The site considered here, on a DUF2493 domain-containing protein, posed a problem of mixed chemistry. A binder had to cover a helical surface bearing leucine, alanine and threonine while accommodating the charged side chains and exposed loop backbone around it.

Target sequence: MIVVVTGGRDYNDCAAITAALDALHTQYPITMLYHGCARGVDTLCGLWASARGVPVREFPADWENCGPRAGLMRNIEMIASNPRPVYCIAFPGGTGTAHMVKHCKIAGVPVWQPYHPNPENL

Starting design, a 70-residue minibinder: QTPGLELQQYLEYALDEDGMSPRAARRAVRHQYRHIARDDGITPAEFERLLDGALRRARREVARLRRARQ

This is the structural model for those sequences.
């Protein structure tokens, strides 16, 4: 299946990322991984794919031509791409990750968060 | 954190967690980081130097961690 990944630029729990991707790949083979070329989750998932021989499709944000909206536009591009992703794995992240999760749900792409979200304290 | 430390972290992950050879890990990290390096204004020559230094440090750290597990 084609899987899109998302998560924070500062999320670097390599063991958690590897465990989640290996578990999913074992049960439902990943045939292509989509990521947005950001540091953190995107880069670590790309390295996982390289190590497993899983093809990667990159969606770099066009900061030069699109400015501050480039990241949001790139997220929409990934979901609307052909072939489209059929599953999303979301690791902890910020507003860009929340945007990606929201638009996956709107597009009918299932989202898996392989962690307990930290409840807002709060 | 600095690009050198960030590259070292990615190379440690590729070497240890993903089990890649040093050559394969360097190639994979160079590829995955290329857009980030460009956007951060890192020249190609600087990028290669950062990768080489980060790889040396990552190999030492992974060897240390593996000895500690024995």
């Amino acid at each position: 299946m084609i899987v899109v990944v998302t998560g924070g630029r500062d999320y670097n729990d390599c063991a958690a990322i590897t465990a989640a991707l290996d578990a999913l790949h074992t049960q439902y083979p990943i045939t292509m991984l989509y990521h947005g070329c950001a540091r953190g989750v995107d880069t670590l998932c790309g390295l996982w794919a390289s190590a497993r021989g899983v093809p990667v499709r990159e969606f770099p944000a066009d900061w030069e031509n699109c400015g501050p909206r480039a990241g949001l536009m790139r997220n929409i591009e990934m979901i609307a791409s052909n072939p489209r992703p059929v599953y999303c794995i979301a690791f902890p992240g910020g507003t860009g990750t929340a945007h990606m999760v929201k638009h996956c749900k709107i597009a009918g792409v299932p989202v898996w968060q392989p962690y307990h979200p930290n409840p807002e304290n709060l | 954190q600095t690009p050198g430390l960030e590259l070292q972290q990615y190379l440690e992950y590729a070497l240890d967690e993903d089990g890649m050879s040093p050559r394969a890990a360097r190639r994979a990290v160079r590829h995955q980081y290329r857009h980030i390096a460009r956007d951060d204004g890192i020249t190609p020559a600087e990028f290669e130097r950062l990768l080489d230094g980060a790889l040396r440090r990552a190999r030492r750290e992974v060897a240390r961690l593996r000895r500690a597990r024995q």

All structures and binding outcomes described here were computed rather than measured. In the starting model, the binder's first helix lay against the target's helices, while its second ran from target Leu47 towards the Arg39 loop and the strand carrying Glu58. Each candidate made one change to the current lead, the best design up to that point, and a change was carried forward only where stated.

## Candidate 1

With isoleucine in place of Glu17, the binder was predicted to bind much more tightly. Both side chains rested against target Thr18 from the first helix, so the partner stayed the same. A branched hydrocarbon presumably suited the threonine's methyl group better than a carboxylate, which is costly to shield from water. This candidate became the current lead.

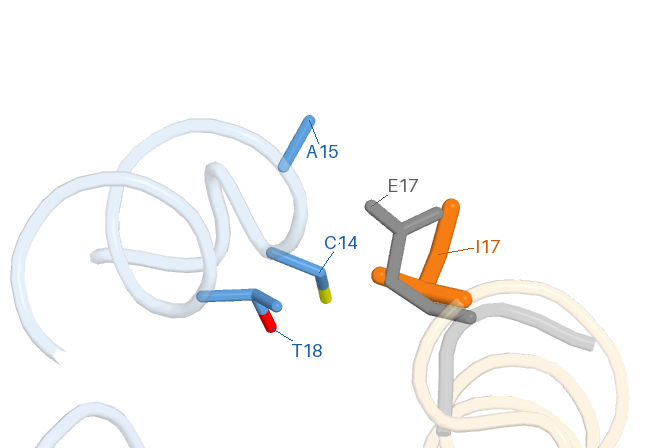
Isoleucine (orange) in place of Glu17 (gray), with target Cys14, Ala15 and Thr18 in blue. The close-ups each come from a single predicted structure, whose polar contacts are dashed; the text counts only contacts that most of the models share.

## Candidate 2

Arginine in place of His31 was expected to impair binding severely. The histidine, in the second helix, only grazed target Glu58. Although arginine might have paired with that acid, the variant could not be placed reliably on the target, and the contacts left the loss unexplained.

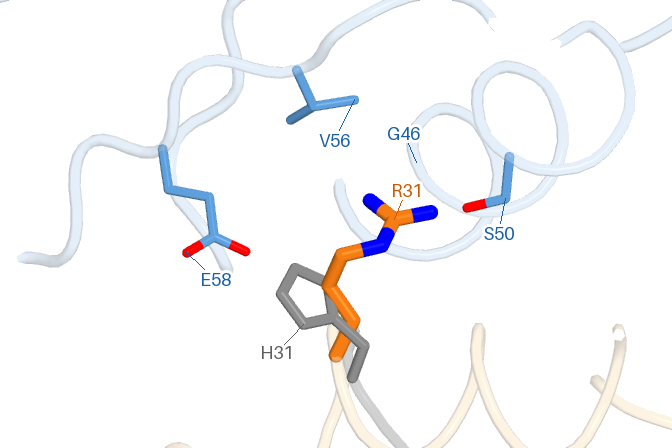
Arginine in place of His31, overlaid on the lead's pose, with target Gly46, Ser50, Val56 and Glu58.

## Candidate 3

The modelled interface with asparagine in place of Tyr10 was plausibly far less stable. From the first helix, tyrosine had covered target Thr43, Leu44 and Leu47 and hydrogen-bonded to the Gly40 backbone. Asparagine, apparently too short to span this patch, reached only Leu47. Binder Tyr33 gained contact with target Thr43 but lost its hydrogen bond to Arg39, and binder His35 lost one to target Glu58.

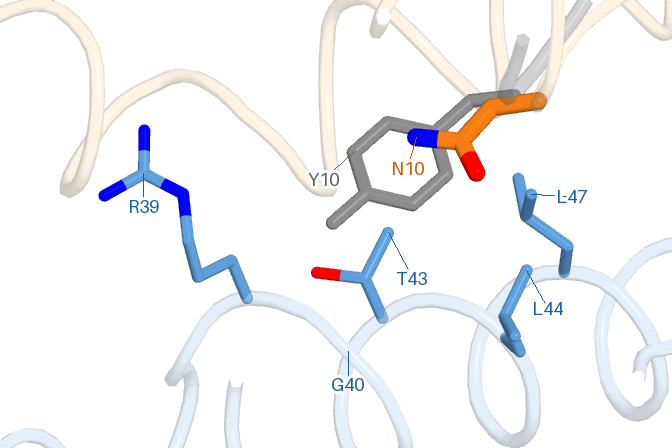
Asparagine in place of Tyr10, with target Gly40, Thr43, Leu44 and Leu47.

## Candidate 4

Modelled with the target, the variant with leucine in place of Tyr10 seemed a much weaker binder. Leucine still touched target Thr43, Leu44 and Leu47 but could not hydrogen-bond to Gly40, and the salt bridge from binder Asp18 to target Arg52 also disappeared. Nonpolar contact alone thus appeared insufficient here.

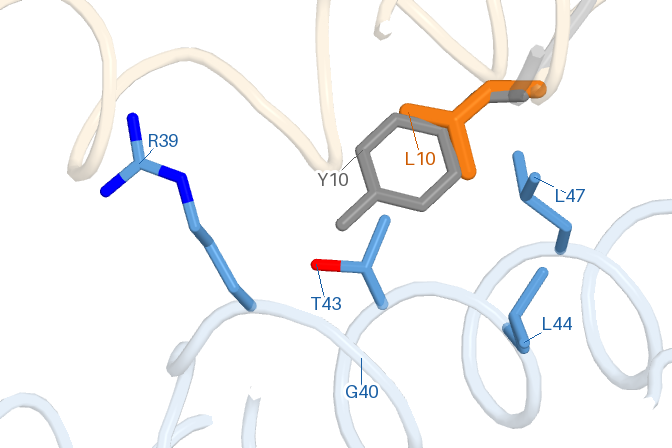
Leucine in place of Tyr10, with target Gly40, Thr43, Leu44 and Leu47.

## Candidate 5

By the model's reckoning, lysine in place of Gln32 gave a far weaker binder than the current lead. This second-helix glutamine had hydrogen-bonded to target His35 and lain against Gly46 and Leu47. No dependable pose emerged for the variant, but a charged amine may have been ill suited to the space a neutral amide had filled.

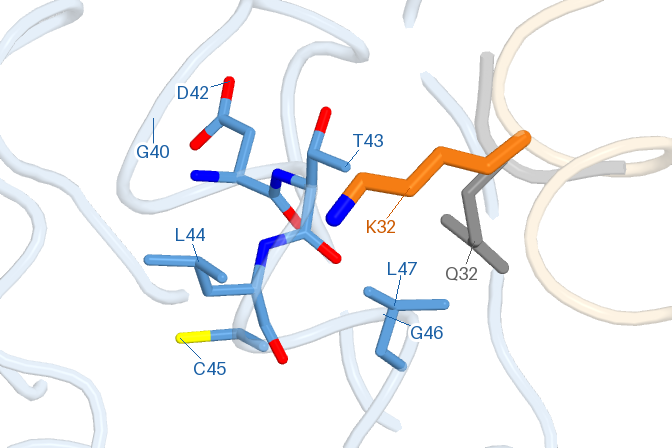
Lysine in place of Gln32, overlaid on the lead's pose, with target Thr43, Gly46 and Leu47.

## Candidate 6

With tryptophan in place of Ile36, the binder was predicted to bind more loosely. Both residues contacted target Ala38 and Arg39 from the second helix, but the larger ring seemed to disturb other positions. Binder Gln32 exchanged its contacts with target His35 and Gly46 for one with Thr43. Binder Asp18 traded its salt bridge to target Arg52 for a backbone hydrogen bond, and binder His31 settled against target Glu58.

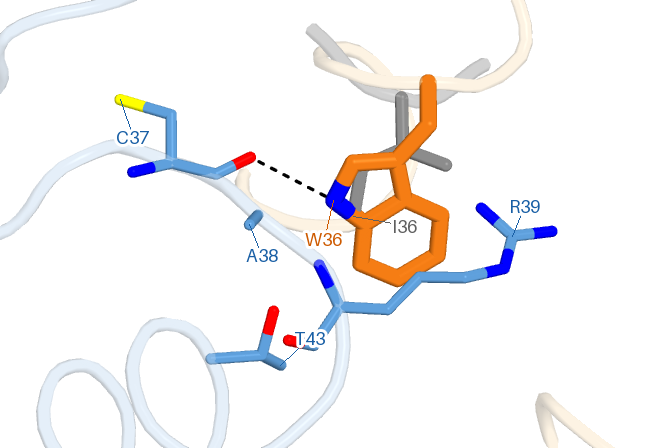
Tryptophan in place of Ile36, with target Cys37, Ala38, Arg39 and Thr43.

## Candidate 7

Glutamine in place of Tyr10 was predicted to weaken binding greatly. It retained target Leu44 and Leu47 but missed Thr43 and Gly40. Binder Tyr13 left both leucines while gaining a hydrogen bond to the target Cys14 backbone, and binder Glu6 no longer lay along target Arg39. The ring at position 10 may therefore have supported its neighbours as well.

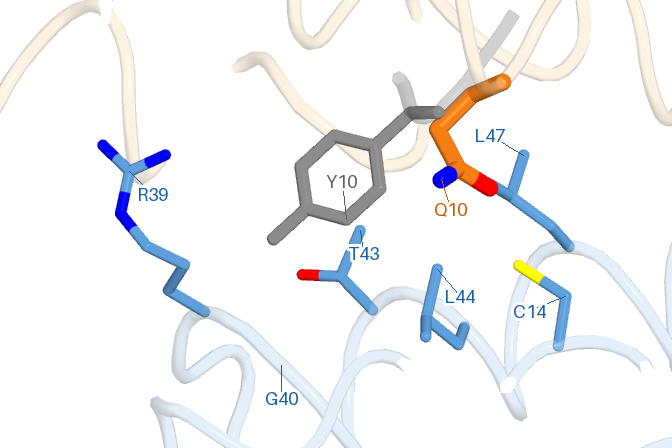
Glutamine in place of Tyr10, with target Cys14, Arg39, Gly40, Thr43, Leu44 and Leu47.

## Candidate 8

The computed interface with tyrosine in place of Ile36 was plausibly much less stable. Tyrosine kept target Arg39, lost Ala38 and hydrogen-bonded to Thr43. Binder Asp18, His31 and Gln32 gained the same contacts as with tryptophan, but the salt bridges to target Arg52 and Glu58 and the hydrogen bond to target His35 were lost. Aromatic bulk again seemed to cost more than it added.

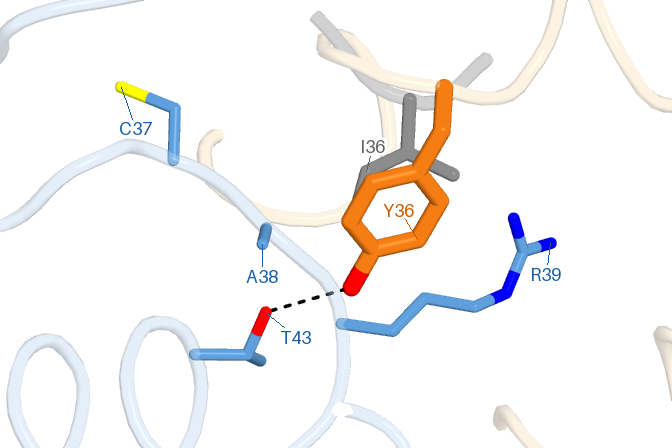
Tyrosine in place of Ile36, with target Cys37, Ala38, Arg39 and Thr43.

## Candidate 9

In the modelled complex, the variant with glutamate in place of Arg34 seemed a far weaker binder. The second-helix arginine had formed a salt bridge with target Glu58, whereas glutamate found no lasting partner. Reversing the charge removed an attraction and may have introduced repulsion.

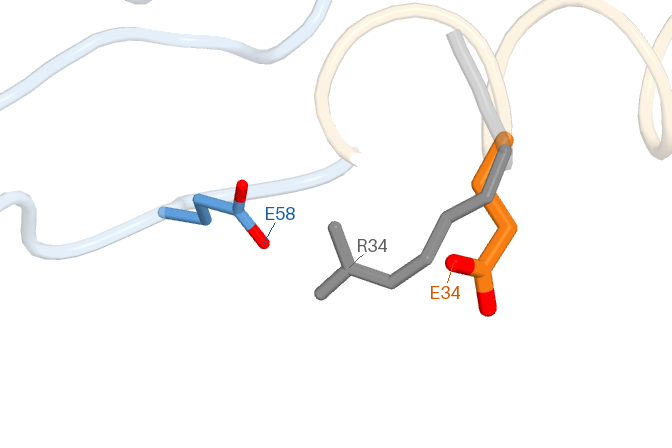
Glutamate in place of Arg34, with target Glu58.

## Candidate 10

The model judged tryptophan in place of Val29 to give a much weaker binder than the current lead. Valine, in the second helix, had sat against target Leu47. The variant's position was uncertain, so crowding by the large indole ring remained only a possible explanation.

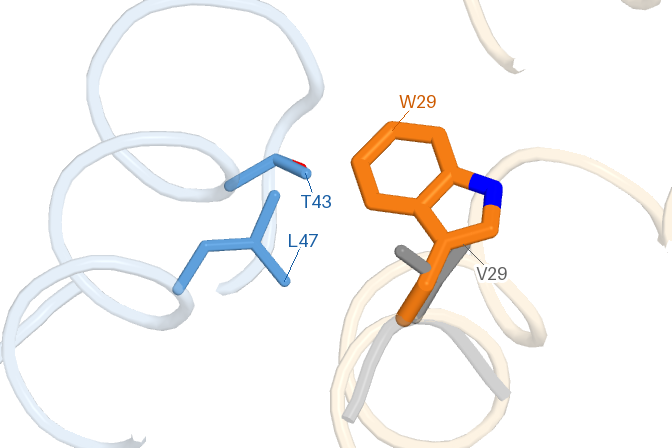
Tryptophan in place of Val29, with target Thr43 and Leu47.

## Candidate 11

With aspartate in place of Glu6, the binder was expected to bind far more loosely. The first-helix glutamate had both lain along target Arg39 and paired with its charge. Aspartate, one methylene shorter, kept only the salt bridge, suggesting that reach mattered even when charge was preserved.

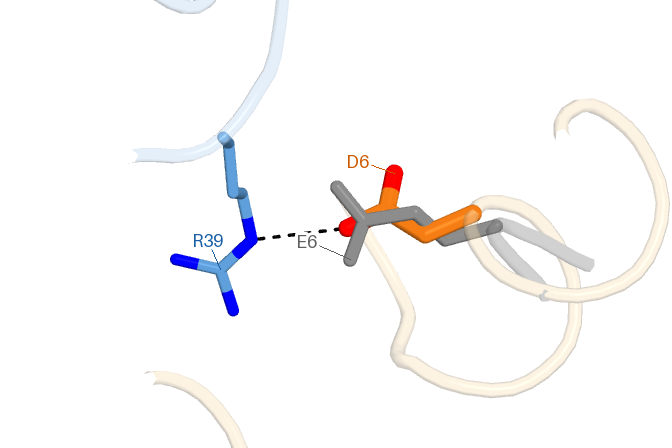
Aspartate in place of Glu6, with target Arg39.

## Candidate 12

Aspartate in place of Arg34 was predicted to impair binding. The salt bridge to target Glu58 vanished, and no persistent contact replaced it. Both acids thus pointed to a preference for positive charge here, although the contacts did not explain the milder penalty for aspartate.

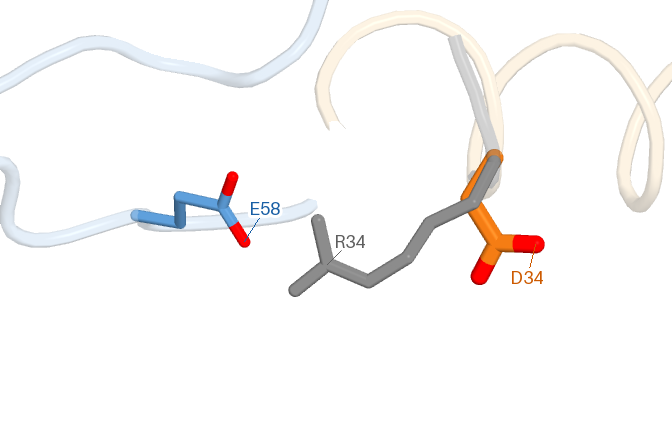
Aspartate in place of Arg34, with target Glu58.

## Candidate 13

The modelled interface with threonine in place of Ala28 was plausibly far less stable. Either residue merely brushed target Leu47 and Ser50, so the contacts offered no explanation. Threonine favors helices less than alanine does and may have unsettled the binder's second helix.

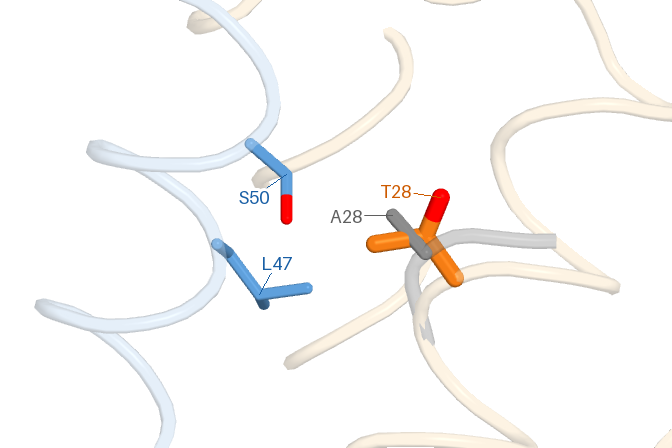
Threonine in place of Ala28, with target Leu47 and Ser50.

## Candidate 14

Modelled with the target, the variant with leucine in place of Glu6 seemed a much weaker binder. Leucine stayed against target Arg39 but could not form the salt bridge, and binder Tyr33 lost its hydrogen bond to the same arginine. Contact without charge appeared inadequate.

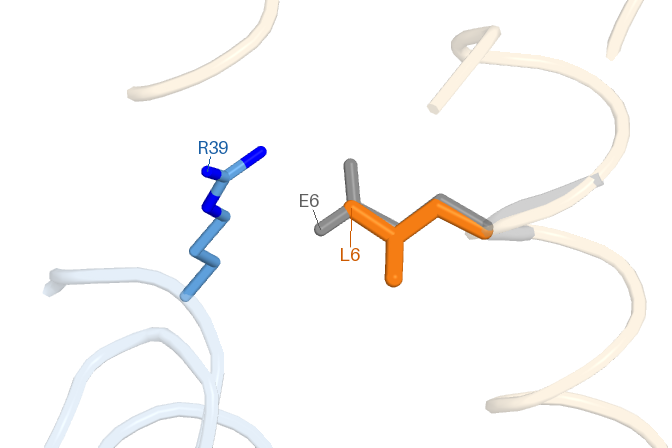
Leucine in place of Glu6, with target Arg39.

## Candidate 15

By the model's reckoning, glutamine in place of Glu6 gave a far weaker binder than the current lead. The amide still lay along target Arg39, but the salt bridge and the hydrogen bond from binder Tyr33 were gone. Because glutamine nearly matches glutamate in size, this result most directly implicated the charge.

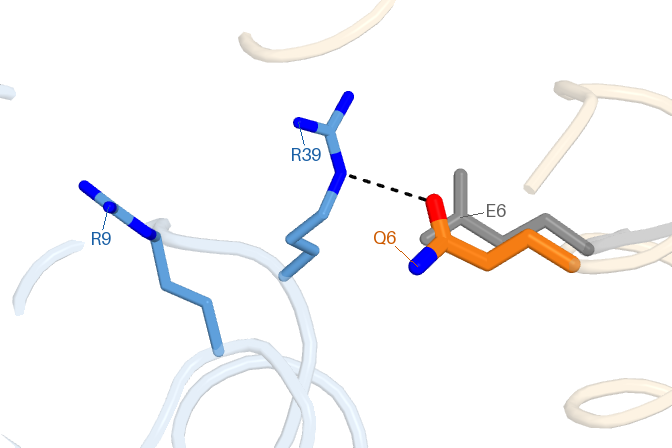
Glutamine in place of Glu6, with target Arg9 and Arg39.

## Candidate 16

With alanine in place of Glu6, the binder was expected to bind much more loosely. Alanine made no sustained contact, and target Arg39 again lost its hydrogen bond with binder Tyr33. Together, the changes at position 6 suggested a need for both length and negative charge.

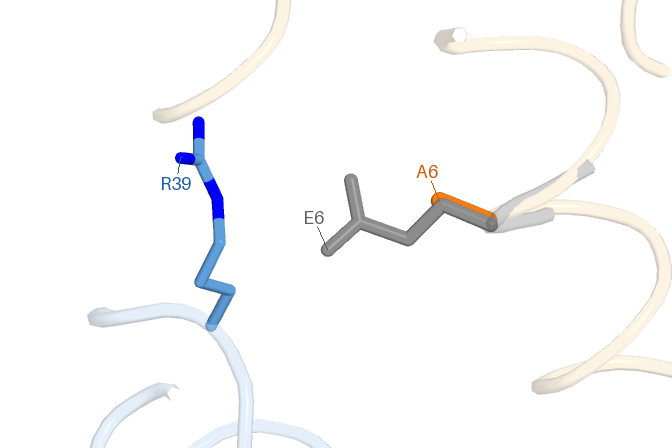
Alanine in place of Glu6, with target Arg39.

## Candidate 17

Isoleucine in place of Asp18 was predicted to improve binding. The first-helix aspartate had touched target Ala51 and formed a salt bridge with Arg52. Isoleucine gave up the bridge, kept Ala51 and reached Leu47, so added nonpolar burial presumably outweighed the lost ion pair. This candidate, which also carried Ile17, became the current lead.

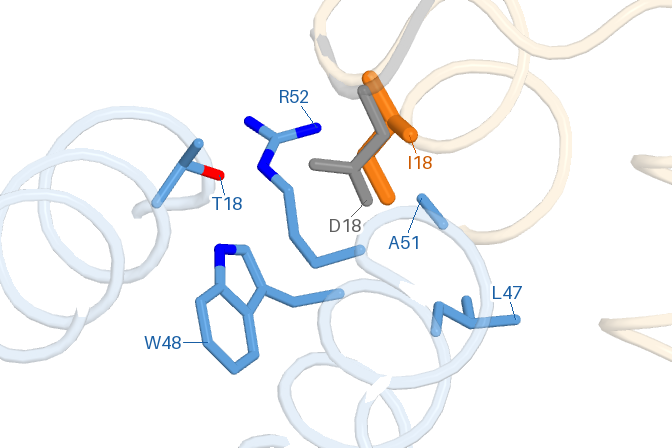
Isoleucine in place of Asp18, with target Leu47, Trp48, Ala51 and Arg52.

## Candidate 18

The computed interface with aspartate in place of Ile36 was plausibly less stable. Aspartate preserved the contact with target Arg39 and added a salt bridge to it. Binder His31 gained a hydrogen bond to target Glu58, while binder His35 lost its hold on target Glu58 and Pro60. Those losses, or the cost of partly burying a charge, may have outweighed the gains.

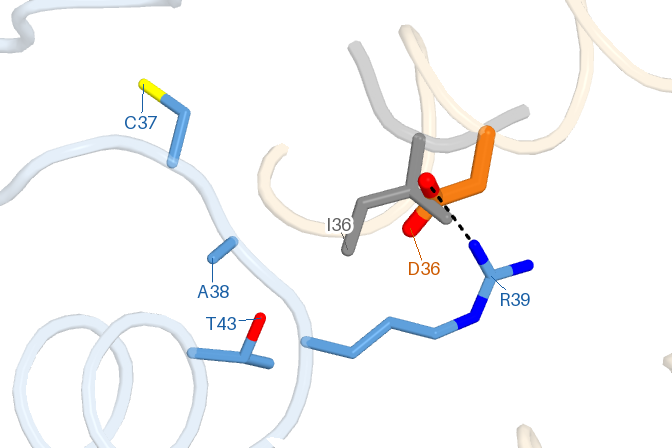
Aspartate in place of Ile36, with target Cys37, Ala38, Arg39 and Thr43.

## Final design and target preferences

The best design was candidate 17, with isoleucine in place of both Glu17 and Asp18. It was predicted to bind far better than the start, and its interface was modelled with confidence.

Final sequence: QTPGLELQQYLEYALDIIGMSPRAARRAVRHQYRHIARDDGITPAEFERLLDGALRRARREVARLRRARQ

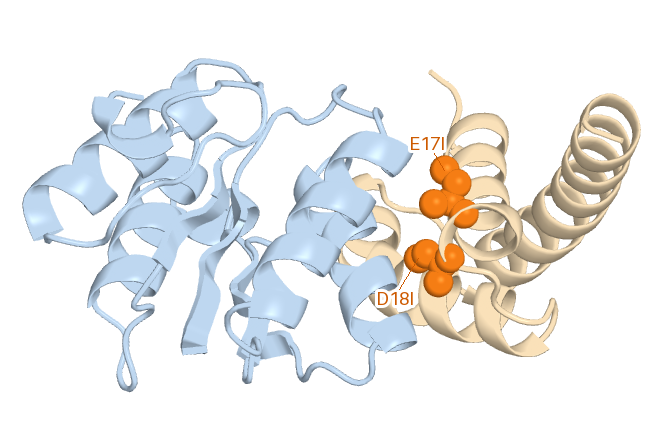
The final complex, with the target pale blue, the binder pale orange, and binder Ile17 and Ile18 as orange spheres.

The predictions favored nonpolar coverage of the target's helices, with binder Ile17 against target Cys14 and Thr18, and binder Ile18 against target Leu47 and Ala51. Binder Tyr13 and Met20, which were never varied, and the compact Val29 extended this coverage. Tyrosine was preferred at binder position 10, apparently for combining a broad ring with a hydrogen bond to target Gly40, and the neutral amide of binder Gln32 suited target His35.

Around this patch, the predictions favored glutamate at binder position 6 and isoleucine at 36 against target Arg39, which also paired with binder Asp40, and arginine at binder position 34 opposite target Glu58. They disfavored a shorter or neutral side chain at binder position 6, smaller nonaromatic ones at 10, acids at 34, and aromatics or aspartate at 36, as well as threonine at 28, tryptophan at 29, arginine at 31 and lysine at 32. A salt bridge alone was a poor guide, since predicted binding rose when one was lost at position 18 and fell when one was gained at position 36.